An arginine on a short helix of the target, a bacterial transcriptional regulator, offers a binder both a positive charge to pair with and a long side chain to lean against. The binder here is a nanobody, and both chains are numbered sequentially, without an antibody scheme. All structures are computational predictions, and each outcome is calculated from the modelled interface rather than measured.

Target: MADKKIVDEIHKIANRRGNGQLRREIWADQYGVVTRYNLAYINHRLSQGDNGRVIGYDNAHGFHHRHYLGGIEAVDFISFEQIEDCFQKDWTSLRRN

Starting nanobody: EVKLVESGGGLVQPGGSLRLSCAASGFTFSVYDMGWYRQTPGKQRDLVADIDSYGGTNYGDSVKGRFTISRDNTKNTVYLQMNSLKPEDTAVYYCARKSFFFTEDSQHWGQGTQVTVSS

Here is the predicted structure of the unmutated complex.
């Protein structure tokens, strides 16, 4: 059974929380196991490139990687929950400064 | 694994007070919004109070002025101080880690703690 996109959400970030928006896309197999994901923080005030993506995590092209302020690096995958936690930490750190 | 463990519920007389605690583990507590919800049999869970990652709070109309939510990021714990309790506050109270995504809001729940307000 092919993977199925189970989440496709956009959430606008309030001004007091740093503005911008979050995108969350998740695919799962028939057993509910996450097989693909794309997490992005979009803020055109902070980034003019990459369609405004400031921070991202995805597993496209066969490996897990992080987009951070225009850079790309491989990341160790332990669990999707840990990827989401890393994403949460990354985008919230920008609003605190 | 995300874990939320509530404590502090019990039986109390009208006008009394209780303090609920929620011990959190398995995630970076300091950067998540947290909330307390309550549920009576046959009804949906209702928001009681929430607290964002930098301390901003919001309360349901029926508890405003009587309940106080707080958090201690060094102990990974969120609290609900419940004063001037009324019989209509009787419910199971749930701690939640809130999500920014509307369909995932309050996706992680604790087991719940019973609060009973009765004379």
């Amino acid at each position: 059974m092919a993977d199925k996109k189970i989440v496709d959400e956009i959430h606008k970030i309030a001004n007091r929380r740093g503005n911008g928006q979050l995108r969350r896309e998740i695919w799962a197999d028939q057993y509910g196991v996450v097989t693909r994901y794309n997490l992005a923080y979009i803020n055109h005030r902070l980034s003019q490139g990459d369609n405004g993506r400031v921070i991202g995590y995805d597993n496209a092209h066969g490996f897990h990687h992080r987009h951070y302020l225009g850079g790309i690096e491989a990341v160790d995958f332990i669990s999707f929950e840990q990827i989401e936690d890393c994403f949460q930490k990354d985008w919230t750190s920008l609003r605190r400064n | 694994e995300v874990k939320l463990v509530e404590s502090g519920g019990g039986l109390v007389q009208p006008g009394g007070s209780l303090r609920l605690s929620c011990a959190a583990s398995g995630f970076t507590f300091s950067v998540y919004d947290m909330g307390w919800y309550r549920q009576t049999p046959g009804k949906q869970r209702d928001l009681v109070a929430d607290i964002d990652s930098y301390g901003g709070t919001n309360y349901g109309d029926s508890v405003k002025g009587r309940f106080t939510i707080s958090r201690d990021n060094t102990k990974n714990t969120v609290y609900l101080q419940m004063n001037s309790l009324k019989p209509e506050d009787t419910a199971v109270y749930y701690c939640a880690r809130k999500s920014f995504f509307f369909t995932e809001d309050s996706q992680h729940w604790g087991q719940g703690t019973q609060v009973t307000v009765s004379s």

That arginine is R17. At the start it forms a salt bridge with binder D33 and touches binder Y54 and F100. CDR1 also lies along the target helix bearing D85 and Q88, while CDR3 meets the target's strands. Each trial alters the template, meaning the best nanobody so far, and replacements are carried forward only if they improve on it.

## Trial 1: T103I

T103I in CDR3 leaves predicted affinity about the same. Threonine only grazes target E9, whereas isoleucine rests against it, but a hydrophobic contact with this charged residue seems to add little.

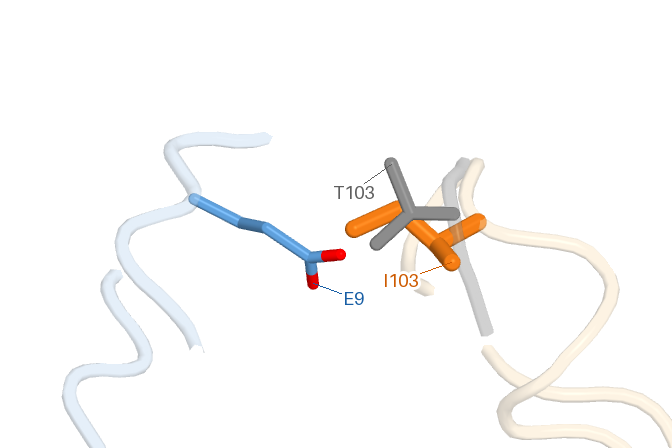
T103I beside target E9, with the old side chain gray, the new one orange and target residues blue. Throughout, dashed lines are the polar contacts of just the one model drawn; only those that persist from model to model count as bonds in the text.

## Trial 2: E104R

With E104R in CDR3, predicted affinity is essentially unchanged. Neither side chain holds a lasting contact with the target, which probably explains why reversing the charge is tolerated.

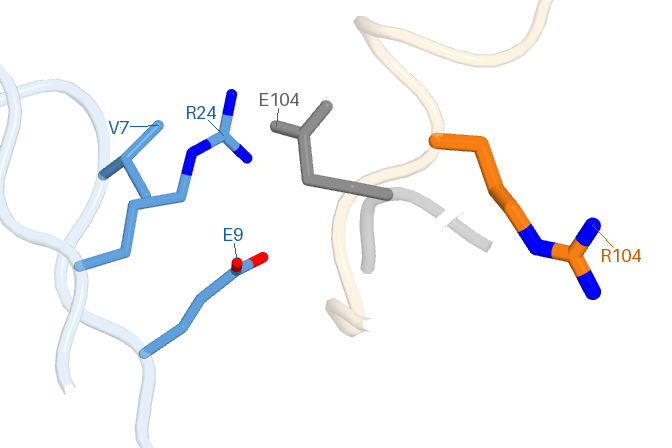
E104R with target V7, E9 and R24.

## Trial 3: V31Y

The CDR1 replacement V31Y underperforms in silico. Valine sits against target Q88 and hydrogen-bonds to it through the backbone. Tyrosine cannot be placed reliably, perhaps because its ring is too bulky so close to the helix.

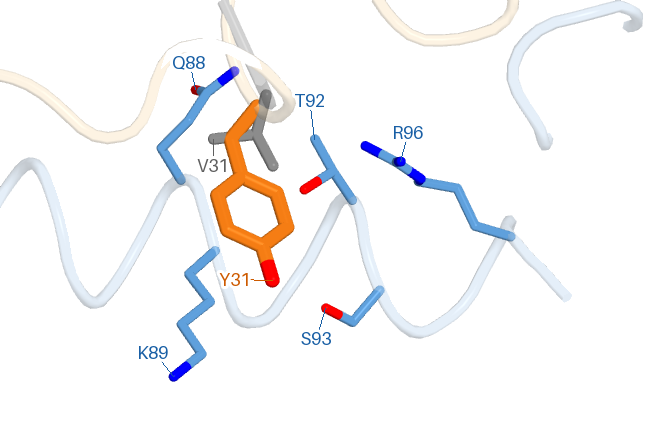
V31Y with target Q88, K89, T92, S93 and R96.

## Trial 4: T28H

With T28H in CDR1, predicted affinity increases. Histidine keeps threonine's backbone and side-chain hydrogen bonds to target D85 and its contact with target K89, and also presses against D85. Elsewhere, binder V2, V31 and T103 gain contacts with target E81, T92 and E9, respectively, so the benefit may be spread across the interface. This variant becomes the template.

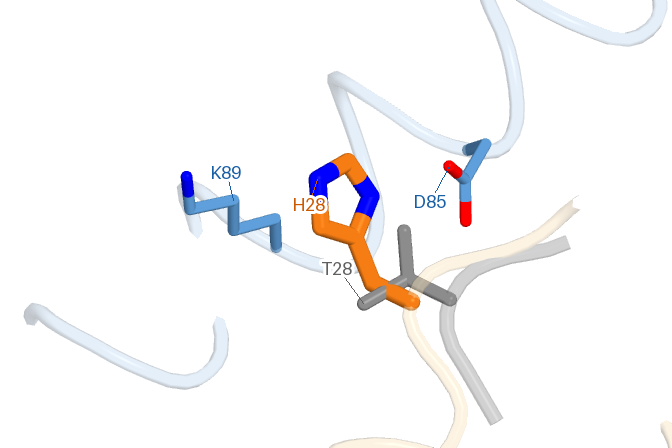
T28H with target D85 and K89.

## Trial 5: D33N and E104R

Combining D33N in CDR1 with E104R gives what is expected to be a weaker binder. Neutral asparagine loses the salt bridge to target R17, binder D52 switches from target R16 to R17, and binder V2 loses a backbone hydrogen bond to target E81. Since E104R alone made little difference earlier, the missing charge at 33 is the likelier cause.

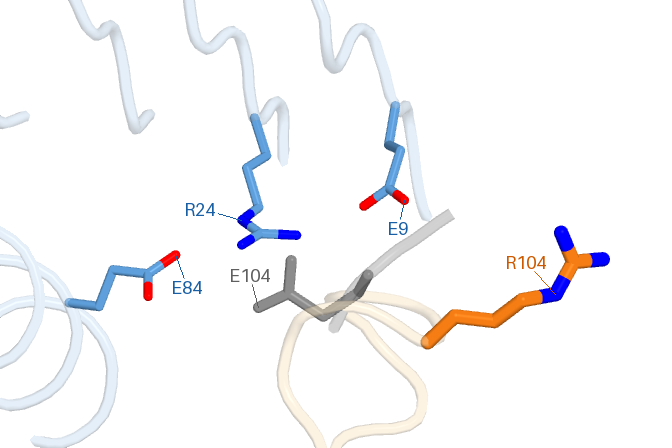
E104R with target E9, R24 and E84.

## Trial 6: F27S and D52F

When F27S in CDR1 accompanies D52F in CDR2, predicted affinity decreases sharply. In the template, F27 brushes target D85 and D52 forms a salt bridge with target R16; neither new residue can be confidently positioned. Losing that bridge could be responsible, as could losing a ring that may support CDR1.

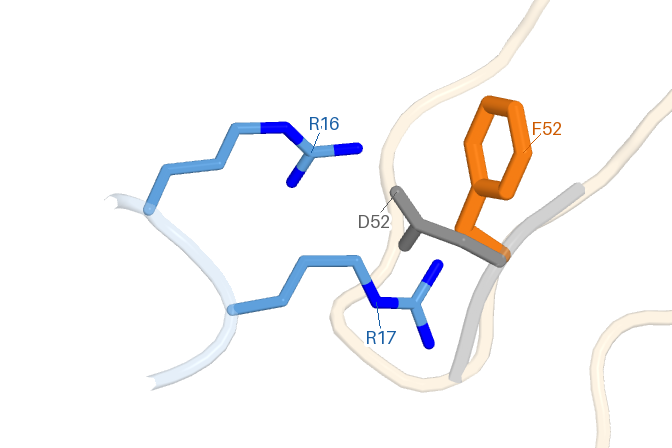
D52F with target R16 and R17, the variant overlaid on the template's pose.

## Trial 7: Y32E and E104R

The pair Y32E, in CDR1, and E104R underperforms by a wide margin in silico. Tyrosine donates a hydrogen bond to target D85 and lies against target Q88, while the placement of both new residues is uncertain. Given the earlier tolerance of E104R, glutamate is the main suspect: it lacks the ring and would bring negative charge near D85.

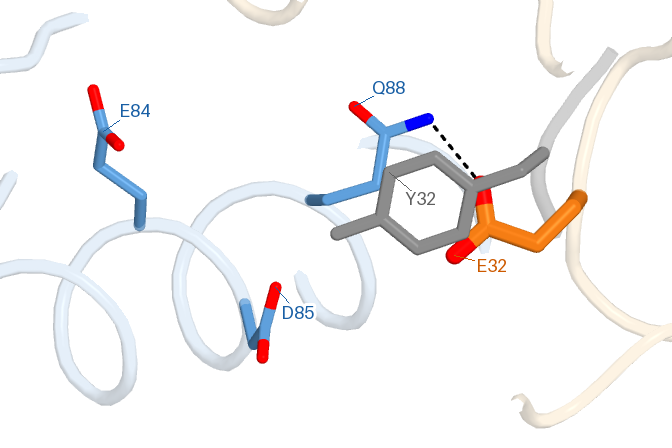
Y32E with target E84, D85 and Q88.

## Trial 8: Y32W

With Y32W, predicted affinity is higher. Tryptophan preserves the hydrogen bond to target D85 and the packing against target Q88, although binder V31 and S53 lose contacts with target T92 and R95, respectively. The contacts alone do not explain the gain; the broader ring may fit the helix more closely. W32 joins the template.

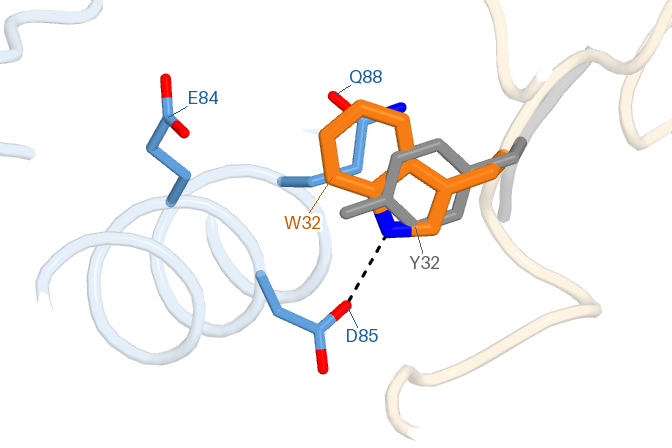
Y32W with target E84, D85 and Q88.

## Trial 9: S106Q

S106Q in CDR3 performs on a par with the template in silico. Serine's faint contact with target R24 disappears and binder T103 settles against target E9, apparently a minor exchange.

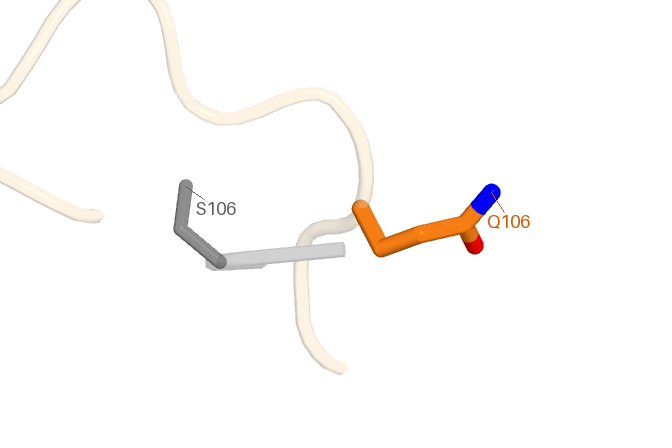
S106Q, with the template overlaid on the variant's pose and no target residue near enough to draw.

## Trial 10: H28T and Y54D

Together, H28T and the CDR2 replacement Y54D outperform the template in silico. Restoring threonine keeps the hydrogen bonds to target D85 but gives up packing against it. At 54, tyrosine's hydrogen bond and packing with target R95 give way to salt bridges with target R17, R95 and R96, and binder D52 now also touches R17. Because H28T undoes an earlier gain, the new charge pairing is the plausible source, though Y54D is not tested alone. Both replacements are kept.

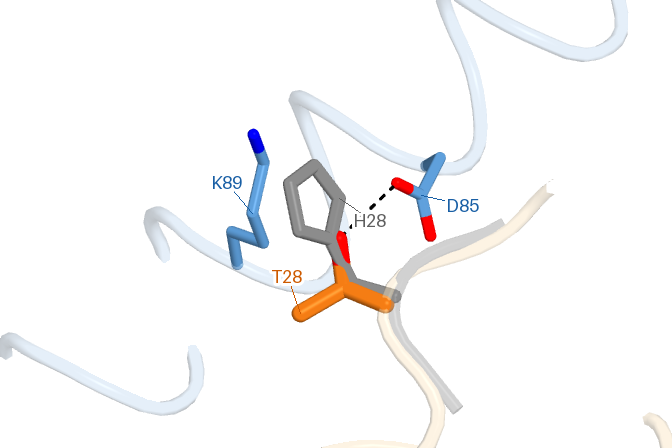
H28T with target D85 and K89.

## Trial 11: D33E

After D33E, predicted affinity is lower. Glutamate still forms the salt bridge with target R17, but binder D52 no longer rests against that arginine. Charge alone seems insufficient: the extra methylene may disturb the fit around R17.

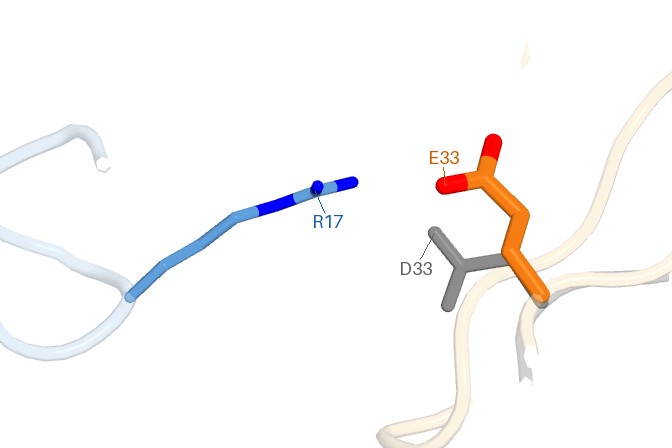
D33E with target R17.

## Trial 12: S53D

S53D in CDR2 barely moves predicted affinity. Serine's hydrogen bonds to target R17 and R95 become salt bridges to both and to target R96, but binder D54 loses its bridge to R95. The neighbouring acids may be competing for the same partners.

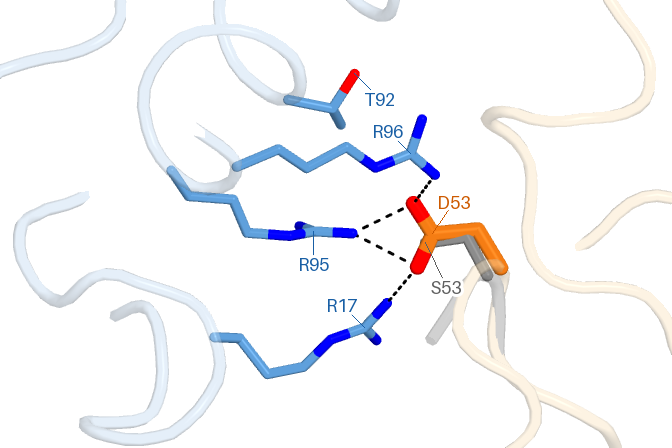
S53D with target R17, T92, R95 and R96.

## Trial 13: S53D and F100Q

A variant carrying S53D and, in CDR3, F100Q is expected to bind about as well as the template. D53 pairs with target R17 and R95, while binder D54 trades R95 for target R16. Glutamine retains phenylalanine's backbone hydrogen bond to target H11 and its packing against target H11, L22 and W91, suggesting that position 100 can do without a ring.

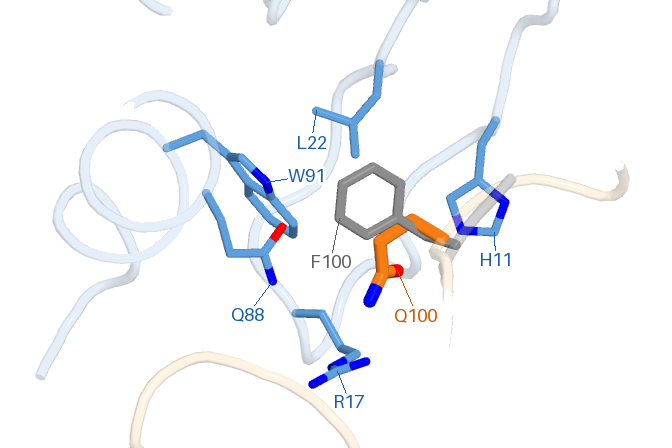
F100Q with target H11, R17, L22, Q88 and W91.

## Trial 14: W32M

With W32M, predicted affinity decreases steeply. Tryptophan engages target D85 and Q88, whereas methionine has no dependable modelled position. Like glutamate, it offers neither a ring nor a side-chain hydrogen-bond donor, so charge repulsion is unlikely to be the whole story at 32.

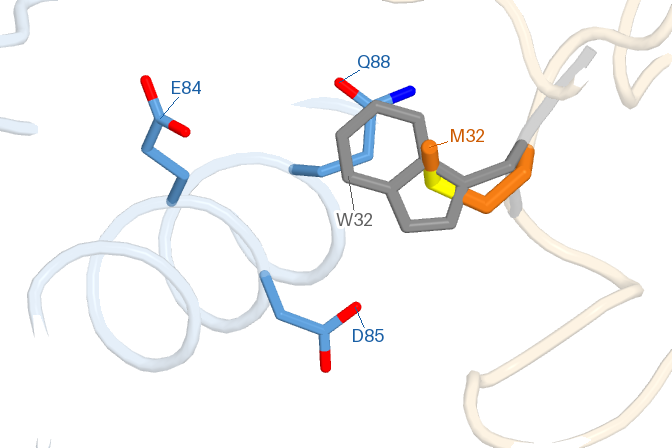
W32M with target E84, D85 and Q88.

## Trial 15: D33S and H108Y

D33S with H108Y in CDR3 is expected to make a weaker binder. Serine gives up the salt bridge to target R17, while tyrosine leans on target E81, which histidine hardly reaches. Binder F100 gains packing with target R24 and F87 but loses its backbone hydrogen bond to target H11. The result fits the other replacements at 33, though the two effects cannot be separated.

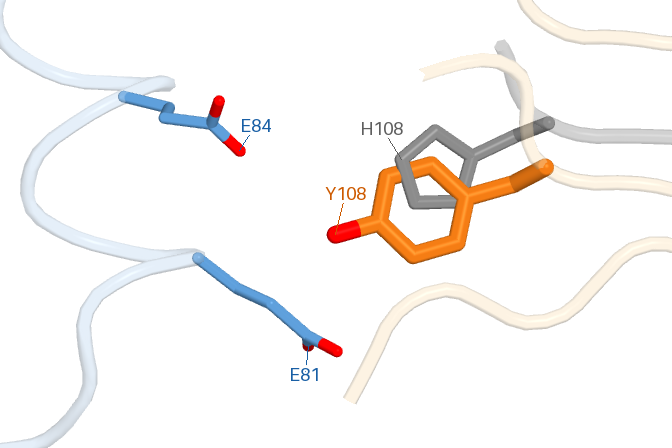
H108Y with target E81 and E84.

## Trial 16: D105A

With D105A in CDR3, predicted affinity holds roughly steady. The salt bridge to target R24 is lost, but binder S106 gains a hydrogen bond to that arginine, which may compensate.

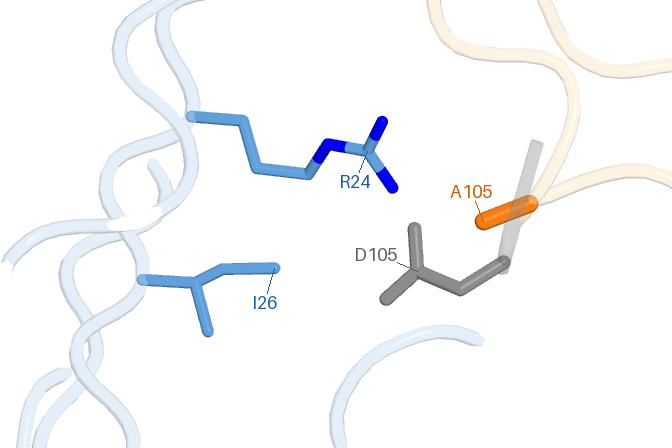
D105A with target R24 and I26.

## What this target wants

The best design comes from trial 10 and differs from the start by Y32W and Y54D. Its predicted affinity is far higher than the starting nanobody's, and its interface is modelled with moderate confidence.

Final nanobody: EVKLVESGGGLVQPGGSLRLSCAASGFTFSVWDMGWYRQTPGKQRDLVADIDSDGGTNYGDSVKGRFTISRDNTKNTVYLQMNSLKPEDTAVYYCARKSFFFTEDSQHWGQGTQVTVSS

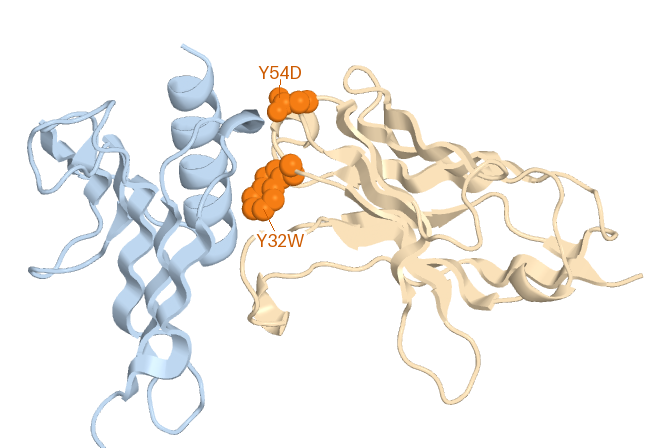
The final complex, with the target pale blue, the binder pale orange and the side chains that differ from the start as orange spheres.

Along the target helix bearing D85, Q88 and K89, the predictions favor an aromatic hydrogen-bond donor at binder position 32, with tryptophan ahead of tyrosine. They also favor compact valine at 31 and a hydrogen-bonding residue at 28, where threonine serves but histidine does better in the only direct comparison.

Facing target R16, R17, R95 and R96, they favor aspartate at binder position 33 and, judging from paired replacements, at 52 and 54. A further acid at 53 adds no clear benefit.

On the strands, the model has binder F100, F102 and T103 making backbone hydrogen bonds to target H11 or E9, with binder F101 packed across the surface. The replacements tried at 100 and 103 to 106 appear largely neutral. The changes to avoid, on these predictions, are a bulky ring at 31, loss of the ring at 32, a longer or uncharged side chain at 33, and possibly removal of the acid at 52.